# Redesigning a minibinder against a MoaD/ThiS family protein

The target, a MoaD/ThiS family protein from Tissierellia: MIKTKVRFASYLQEITGAWEEAWQISDGSNIYELIDKLIACYGKKLEDAIYGEDGEQRPGLRILLNGRDIRFLDDEKLVLSNGDIVLILPVLAGG

The starting design, a 90-residue minibinder: SKINLFFGDFYILIYLIEQQNPIEETEFIDFIDEELDVHYKFVKNIKDEKILKELKPIVEKLYNLFKKYIPEENKKLLEKIEKLYKEVQQ

This is the structural model for those sequences.
Amino acid sequence: MIKTKVRFASYLQEITGAWEEAWQISDGSNIYELIDKLIACYGKKLEDAIYGEDGEQRPGLRILLNGRDIRFLDDEKLVLSNGDIVLILPVLAGG
Amino acid sequence: SKINLFFGDFYILIYLIEQQNPIEETEFIDFIDEELDVHYKFVKNIKDEKILKELKPIVEKLYNLFKKYIPEENKKLLEKIEKLYKEVQQ
């Protein structure tokens, strides 16, 4: 098992009730497996916040693995390590 | 609690600026700009001196990071952080 920290920015905190949580996941798991666990825990509200109707990550939603946007990481770099910080940053609508 | 989430938002802003990559993207500038407005409204209404004392060093760190890493052409953003900084000094 590896230990990660997941941070929820902006309105995601109303879904999760937390800005940071510790998550344990199996060795060799990638970030998408972690996201699946988050969605299983928090339900459709979190799923809808991350994914559009086409099932793809919303263009303005950012998922940062140790500060780097996962859309620009090679697959081997998406594998999680102990102590990784994952930040989910939703698209901002003018308030 | 909402206070814990509020402190968490400051830690997230500090983290984003320390990474430096998000600062150059318009979407992150807009995110930071919106978050500063929200944070200013909460800070302006804080009456509990214990909470304000805890917040002062956090906002000071954020202010110093803004001055170090936020380009000077982002005047509106820099004015917002200065306004927030001054608010916690009172």
């Amino acid at each position: 098992m590896i230990k990660t920290k997941v941070r929820f920015a902006s309105y995601l905190q109303e879904i999760t009730g937390a800005w940071e949580e510790a998550w344990q996941i199996s060795d060799g798991s990638n970030i998408y497996e972690l996201i699946d666990k988050l969605i299983a825990c928090y339900g459709k509200k979190l799923e809808d916040a991350i994914y559009g109707e086409d099932g793809e990550q919303r263009p303005g939603l950012r998922i940062l693995l140790n500060g780097r946007d996962i859309r620009f990481l090679d697959d081997e770099k998406l594998v999680l390590s102990n102590g990784d910080i994952v930040l989910i940053l939703p698209v901002l609508a003018g308030g | 609690s909402k206070i814990n989430l509020f402190f968490g938002d400051f830690y997230i802003l500090i983290y984003l600026i320390e990474q430096q990559n998000p600062i150059e993207e318009t979407e992150f500038i807009d995110f930071i700009d919106e978050e500063l407005d929200v944070h200013y409204k909460f800070v302006k209404n804080i009456k509990d001196e214990k909470i304000l004392k805890e917040l002062k060093p956090i906002v000071e760190k954020l202010y110093n990071l803004f001055k170090k890493y936020i380009p000077e052409e982002n005047k509106k953003l820099l004015e917002k952080i200065e306004k927030l900084y001054k608010e916690v000094q009172q």

The site centered on the target's strands, where I85, L87 and L89 offered a hydrophobic surface. Around them lay the positively charged R62, the helical Q13, and loops carrying A9, W19, G67 and L92. The binder's first helix ran from target Q13 and W19 toward G67, while its second met R62, L89 and L92.

All structures and binding outcomes here came from computational prediction, not experiment. Each variant was built on, and compared with, the best design so far, called the current lead.

## Y15→N + L16→F + N21→S

Predicted affinity was much lower, and the variant had no reliable docked position. Binder Y15 had rested on target I85 and L87 and hydrogen-bonded to the G67 backbone, while binder L16 lay against L87 and L89. Small, polar asparagine probably covered this greasy surface poorly, though the other substitutions may have contributed.

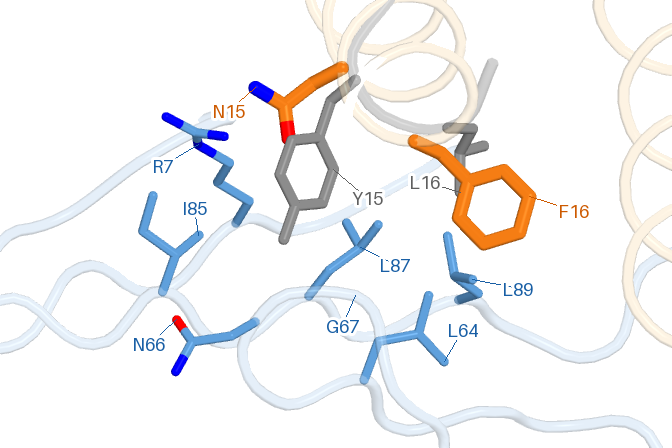
Y15→N and L16→F near target G67, I85, L87 and L89, with old side chains gray, new ones orange and target residues blue. Throughout, dashed lines are the polar contacts of just the one model drawn; the text follows the consensus of the predictions, so the two can differ.

## E27→A + E34→F

This pair left predicted affinity about the same. Alanine gave up the salt bridge to target R62, while phenylalanine settled onto target L92, and binder D9 gained a hydrogen bond to the target's S10 backbone. Gains and losses may have canceled, and the starting design stayed in place.

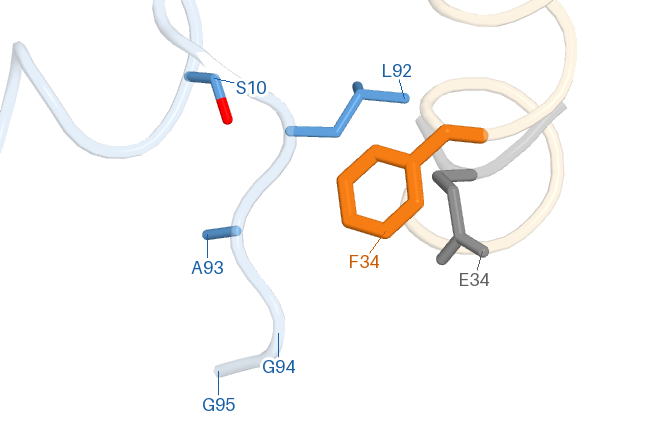
E34→F beside target S10 and L92.

## N21→G

Predicted affinity rose, making this variant the current lead. The binder's loop residue N21 had only grazed target G67, and glycine made no lasting contact. Next door, however, binder Q20 gained a hydrogen bond to the G67 backbone, although binder L16 slipped off target L87. Glycine permits unusual backbone angles, which may have helped the end of the first helix settle.

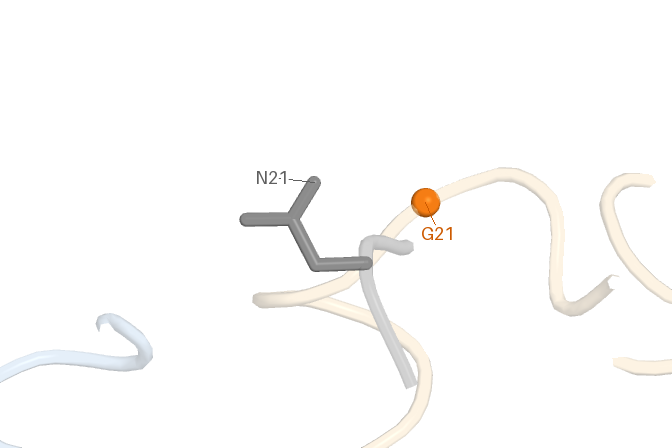
N21→G, with the old binder overlaid on the new pose and no target residue near enough to draw.

## Y15→W + Q20→N

The variant came out much lower in predicted affinity. Tryptophan kept target I85 and L87 and spread onto N66 and G67, but the shorter asparagine lost the hydrogen bond to G67. Binder L16 also left target L89. A new hydrogen bond from binder E34 to the target's G94 backbone apparently did not compensate.

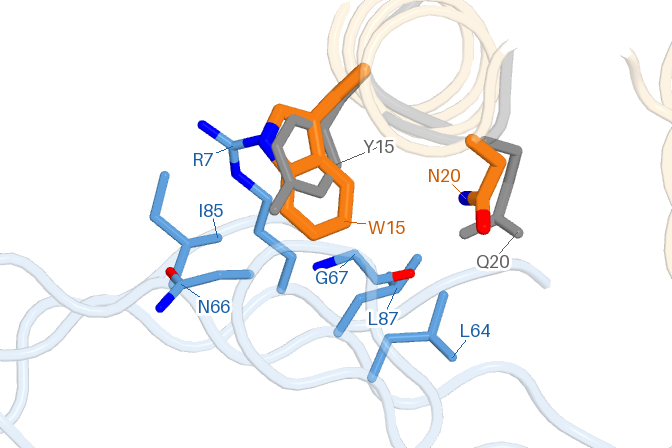
Y15→W and Q20→N near target N66, G67, I85 and L87.

## I12→L + Q19→Y + F28→Q

Predicted affinity fell sharply, with no dependable model of the complex. Binder I12 had nestled among target A9, W19 and L87, Q19 against G67, and F28 against R62, L89 and V91. Replacing that phenyl ring with a polar amide was a plausible culprit, but the three effects could not be separated.

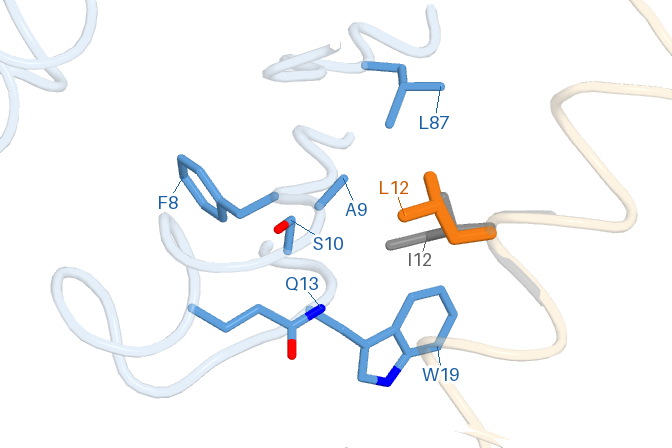
I12→L near target A9, W19 and L87, with the variant overlaid on the earlier design's pose.

## Q19→K + E34→Y + Y63→R

Together these gave higher predicted affinity, and all three were carried forward. Lysine extended the contact at target G67 to N66. Tyrosine lay against target L92, where glutamate had held no stable contact, and a ring suits a leucine surface better than a charge does. Binder position 63 stayed out of the interface. The added packing may explain the gain, though no substitution was tested alone.

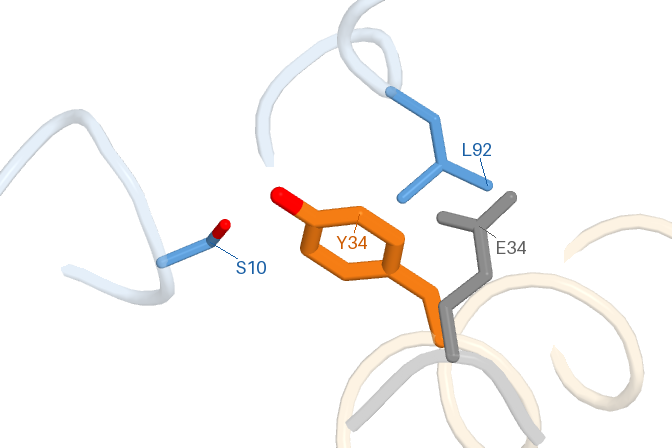
E34→Y beside target S10 and L92.

## G8→Y + E25→F

Here predicted affinity was far lower, and no convincing binding mode emerged. Binder G8 had just brushed target W19, possibly leaving too little room for a ring. Phenylalanine also removed the charge that binder E25 had paired with target R62.

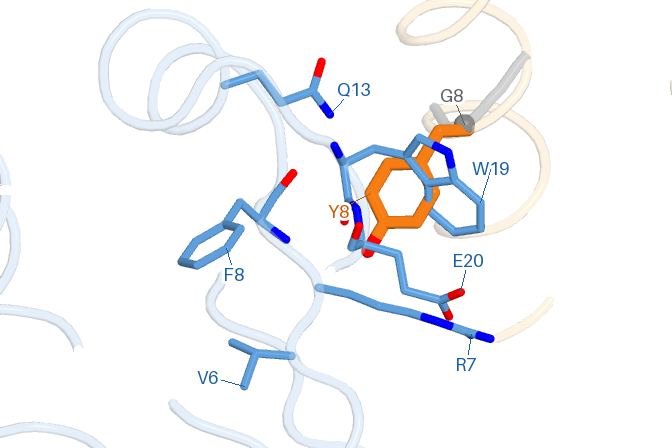
G8→Y near target R7, F8 and W19, with the variant overlaid on the earlier design's pose.

## L16→A + D30→N

Predicted affinity dropped steeply. Leucine had covered target L89, whereas alanine only skimmed L87, and binder F28 lost its hold on target L64 and L89. Binder position 30 remained marginal to target L92 either way. This suggested that L16 both filled hydrophobic space and supported F28.

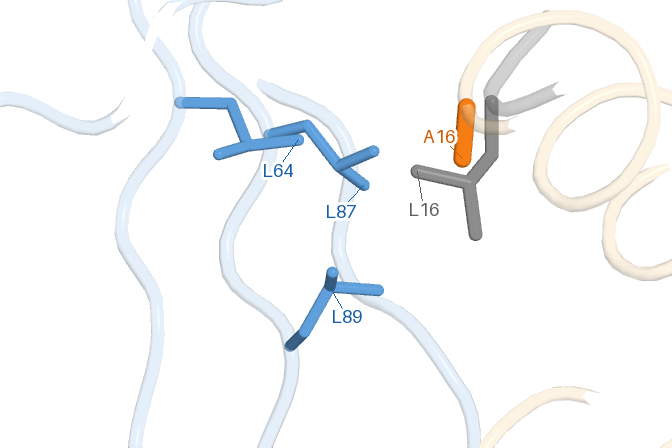
L16→A near target L64, L87 and L89.

## Y15→W

On its own, this substitution lowered predicted affinity. Tryptophan retained target I85 and L87 and added R7, N66 and G67, yet binder E35 lost its hydrogen bond to target S10. The larger ring may have nudged the binder, disturbing a distant contact.

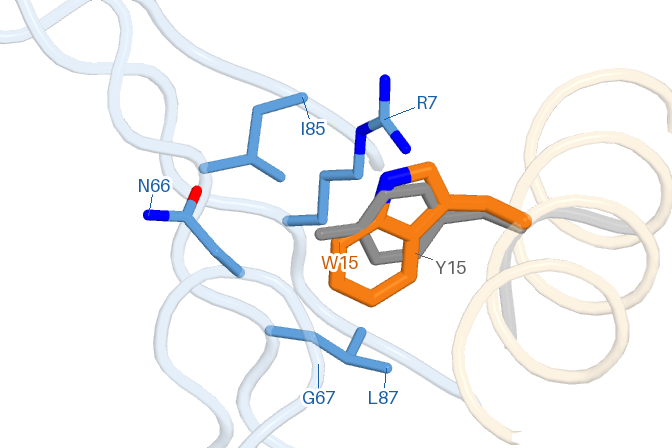
Y15→W among target R7, N66, G67, I85 and L87.

## L5→N + D9→S

Predicted affinity was higher, and this variant became the current lead. Leucine had rested on target Q13, A18 and W19. Asparagine stayed against Q13 and A18 and hydrogen-bonded to the backbones of G17 and W19, while serine preserved aspartate's hydrogen bond to Q13. An amide can both donate and accept hydrogen bonds, so it probably suited this loop, although serine may have shared the credit.

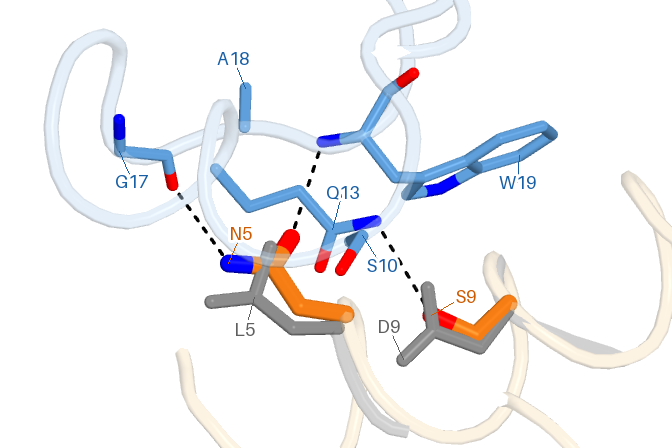
L5→N and D9→S near target Q13, G17, A18 and W19.

## S9→T + K19→L + D30→W

These substitutions yielded lower predicted affinity. Threonine lost the hydrogen bond to target Q13, and binder N5 stopped leaning on that residue. Leucine kept lysine's contacts with target N66 and G67, and tryptophan found no lasting partner. The loosening around Q13 seemed the likeliest cause, despite binder F31 gaining contact with target L92.

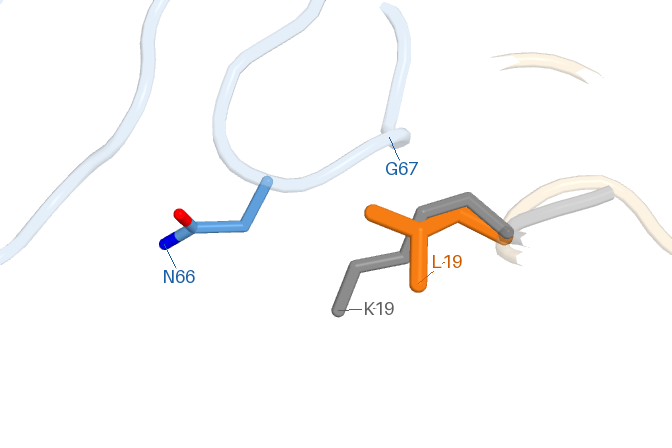
K19→L beside target N66 and G67.

## N4→D + H39→L

Predicted affinity went up, and both substitutions joined the current lead. Binder position 4 still only grazed target W19, and position 39 had no stable target contact before or after. Binder E35 gained packing against target S10, but the contacts offered little further explanation.

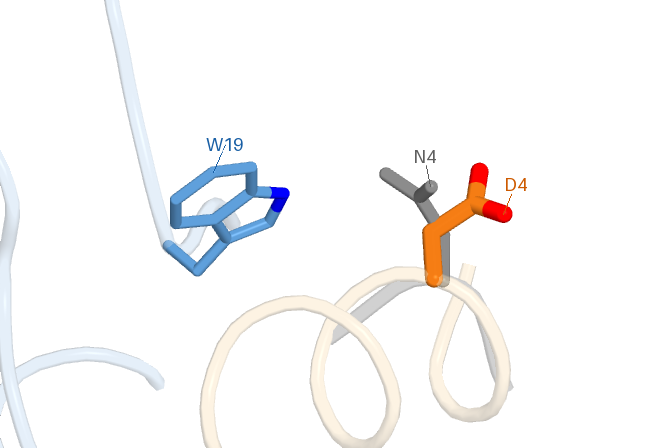
N4→D beside target W19.

## E25→K + E27→L + F31→M

The result was lower predicted affinity. Both glutamates lost their salt bridges to target R62, although leucine still lay against it. Methionine merely brushed target L89 and L92, where phenylalanine had sat firmly and also reached A9. Binder L16 and F28 shed contacts too, so lost charge pairing and looser packing may both have mattered.

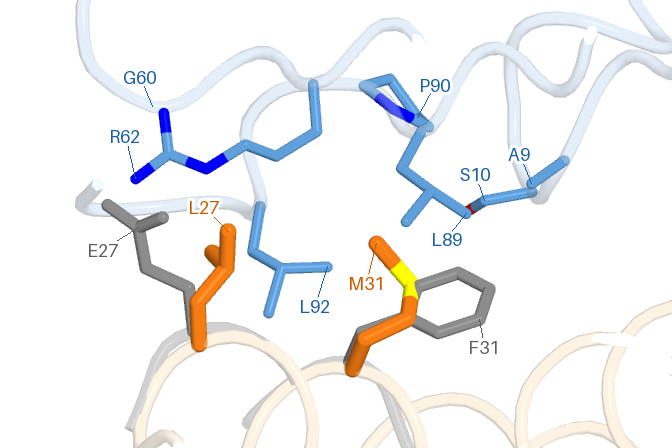
F31→M and E27→L near target A9, R62, L89 and L92.

## Q20→R + F31→I

A large fall in predicted affinity followed. Arginine kept the hydrogen bond to the target's G67 backbone, and isoleucine held target L89 and L92 but missed A9. Position 31 may need a ring's reach, though so modest a contact change did not fully explain the drop.

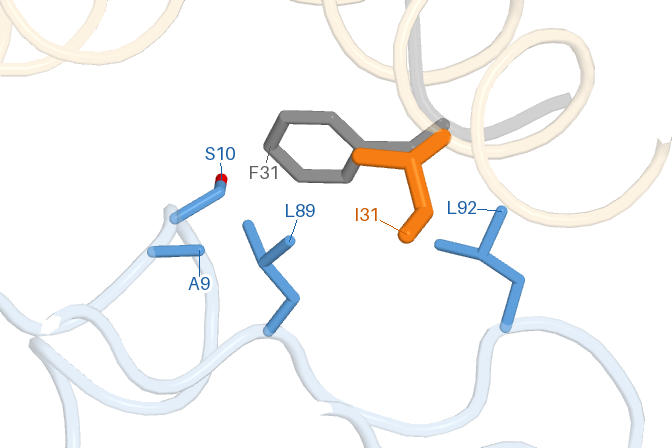
F31→I near target A9, L89 and L92.

## N5→L + E35→A

Predicted affinity was much lower, and the binder could not be placed reliably. Leucine could not make asparagine's hydrogen bonds to the target's G17 and W19 backbones, nor alanine the bond to target S10. Earlier leads had docked with L5, so losing E35, or both polar anchors at once, probably mattered.

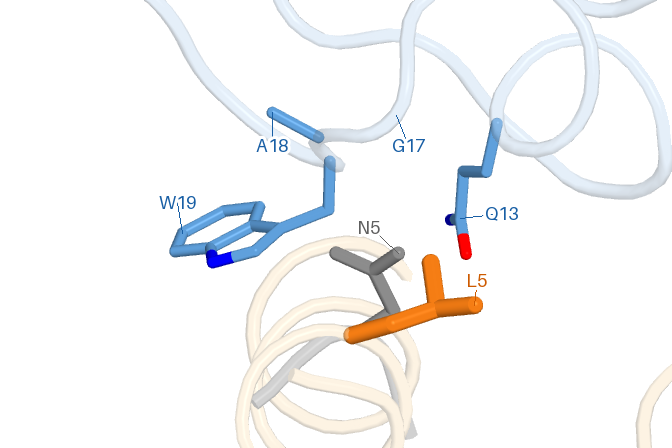
N5→L near target G17, A18 and W19, with the variant overlaid on the earlier design's pose.

## N5→Y + Y34→L

With these substitutions, predicted affinity plunged and no trustworthy complex was modeled. Tyrosine replaced the compact amide that had bonded to the target's G17 and W19 backbones, and leucine replaced the ring on target L92. Either could have been responsible.

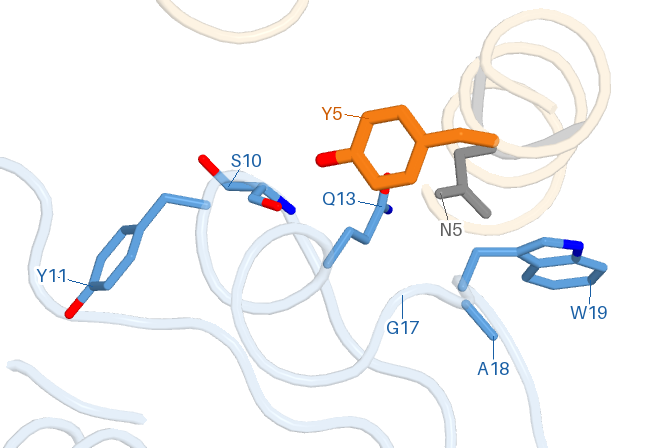
N5→Y near target Q13, G17 and W19, with the variant overlaid on the earlier design's pose.

## K19→R + D30→E

Predicted affinity was essentially unchanged, so the current lead stood. Arginine kept target G67 and added packing and a backbone hydrogen bond at N66, while glutamate stayed at the fringe of target L92. Both substitutions preserved charge, and the extra hydrogen bond brought no evident benefit.

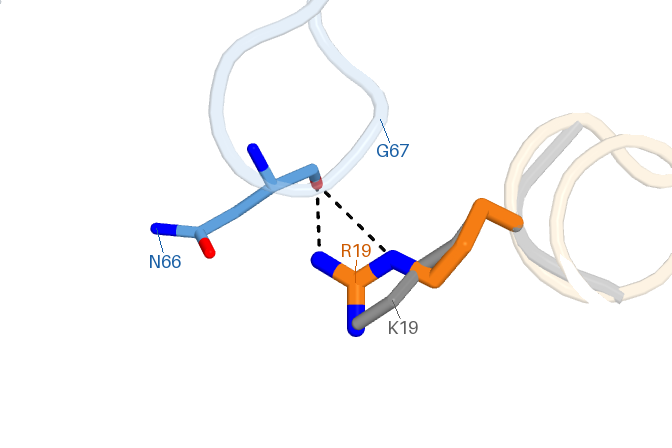
K19→R beside target N66 and G67.

## Y15→V + D30→M + F31→Y

This combination had far lower predicted affinity. Valine gave up target I85, L87 and the G67 hydrogen bond, only brushing R7. Binder L16 and K19 lost contacts as well. Since tyrosine at 31 kept target A9, L89 and L92, and position 30 stayed peripheral, shrinking position 15 was the likeliest cause.

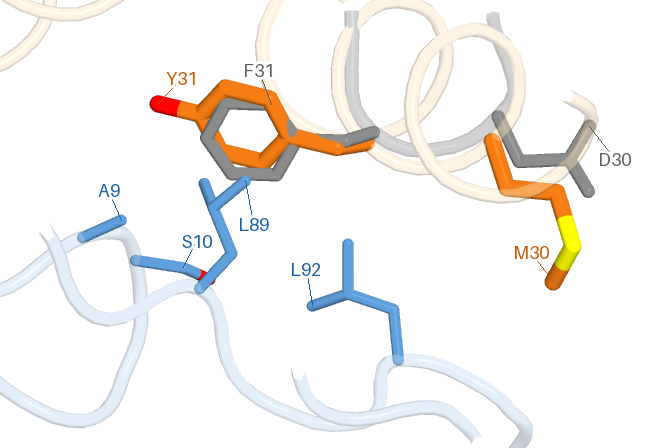
F31→Y and D30→M near target A9, L89 and L92.

## Y15→W + F31→Y

Predicted affinity held roughly level, and the current lead was retained. Tryptophan covered target N66, G67, I85 and L87 without the backbone hydrogen bond. Tyrosine at 31 added target S10 to phenylalanine's contacts, while binder E35 lost S10 and I12 lost target A9. Y15→W alone had lowered predicted affinity in an earlier lead, so its cost seemed to depend on its surroundings.

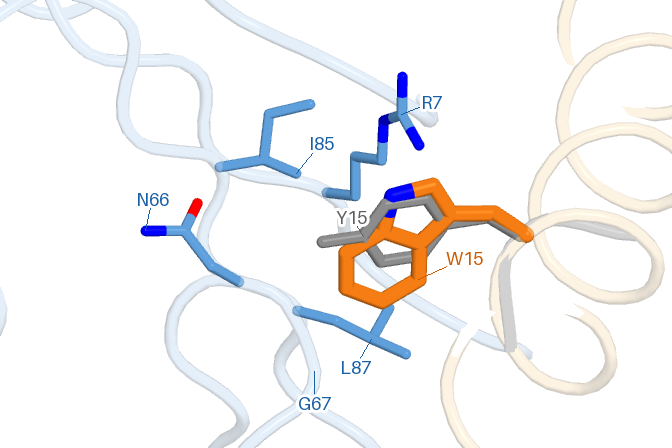
Y15→W near target N66, G67, I85 and L87.

## The final design

The best design overall: SKIDNFFGSFYILIYLIEKQGPIEETEFIDFIDYELDVLYKFVKNIKDEKILKELKPIVEKLRNLFKKYIPEENKKLLEKIEKLYKEVQQ

It carried N4→D + L5→N + D9→S + Q19→K + N21→G + E34→Y + H39→L + Y63→R. Its predicted affinity was far higher than the starting design's, and its interface was modeled with confidence.

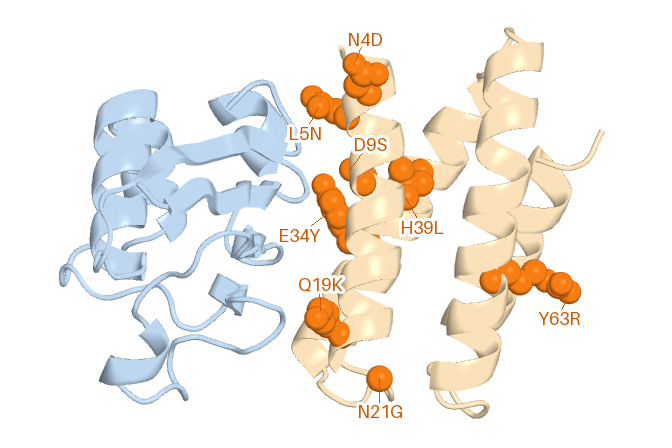
The final complex, with the target pale blue, the binder pale orange and side chains that differ from the start as orange spheres.

## What this target wants from a binder

The predictions favored a hydrophobic center: binder I12 against target A9, W19 and L87, Y15 over I85 and L87, L16 and F28 on L89, and an aromatic ring at 31 spanning A9, L89 and L92. Binder Y11 and Y34 extended it onto target W19 and L92.

At the rim, they favored polar side chains: binder N5 for the target's G17 and W19 backbones, S9 for Q13, Q20 for the G67 backbone, E35 for S10, and E25 and E27 for R62. Lysine or arginine suited binder position 19, and glycine the loop at 21.

The predictions argued against shrinking binder positions 15 or 16, removing the rings at 28 or 31, adding bulk at 5 or 8, or stripping several polar anchors at once. Most of these warnings came from combined substitutions, so the blame on any one position remained an inference.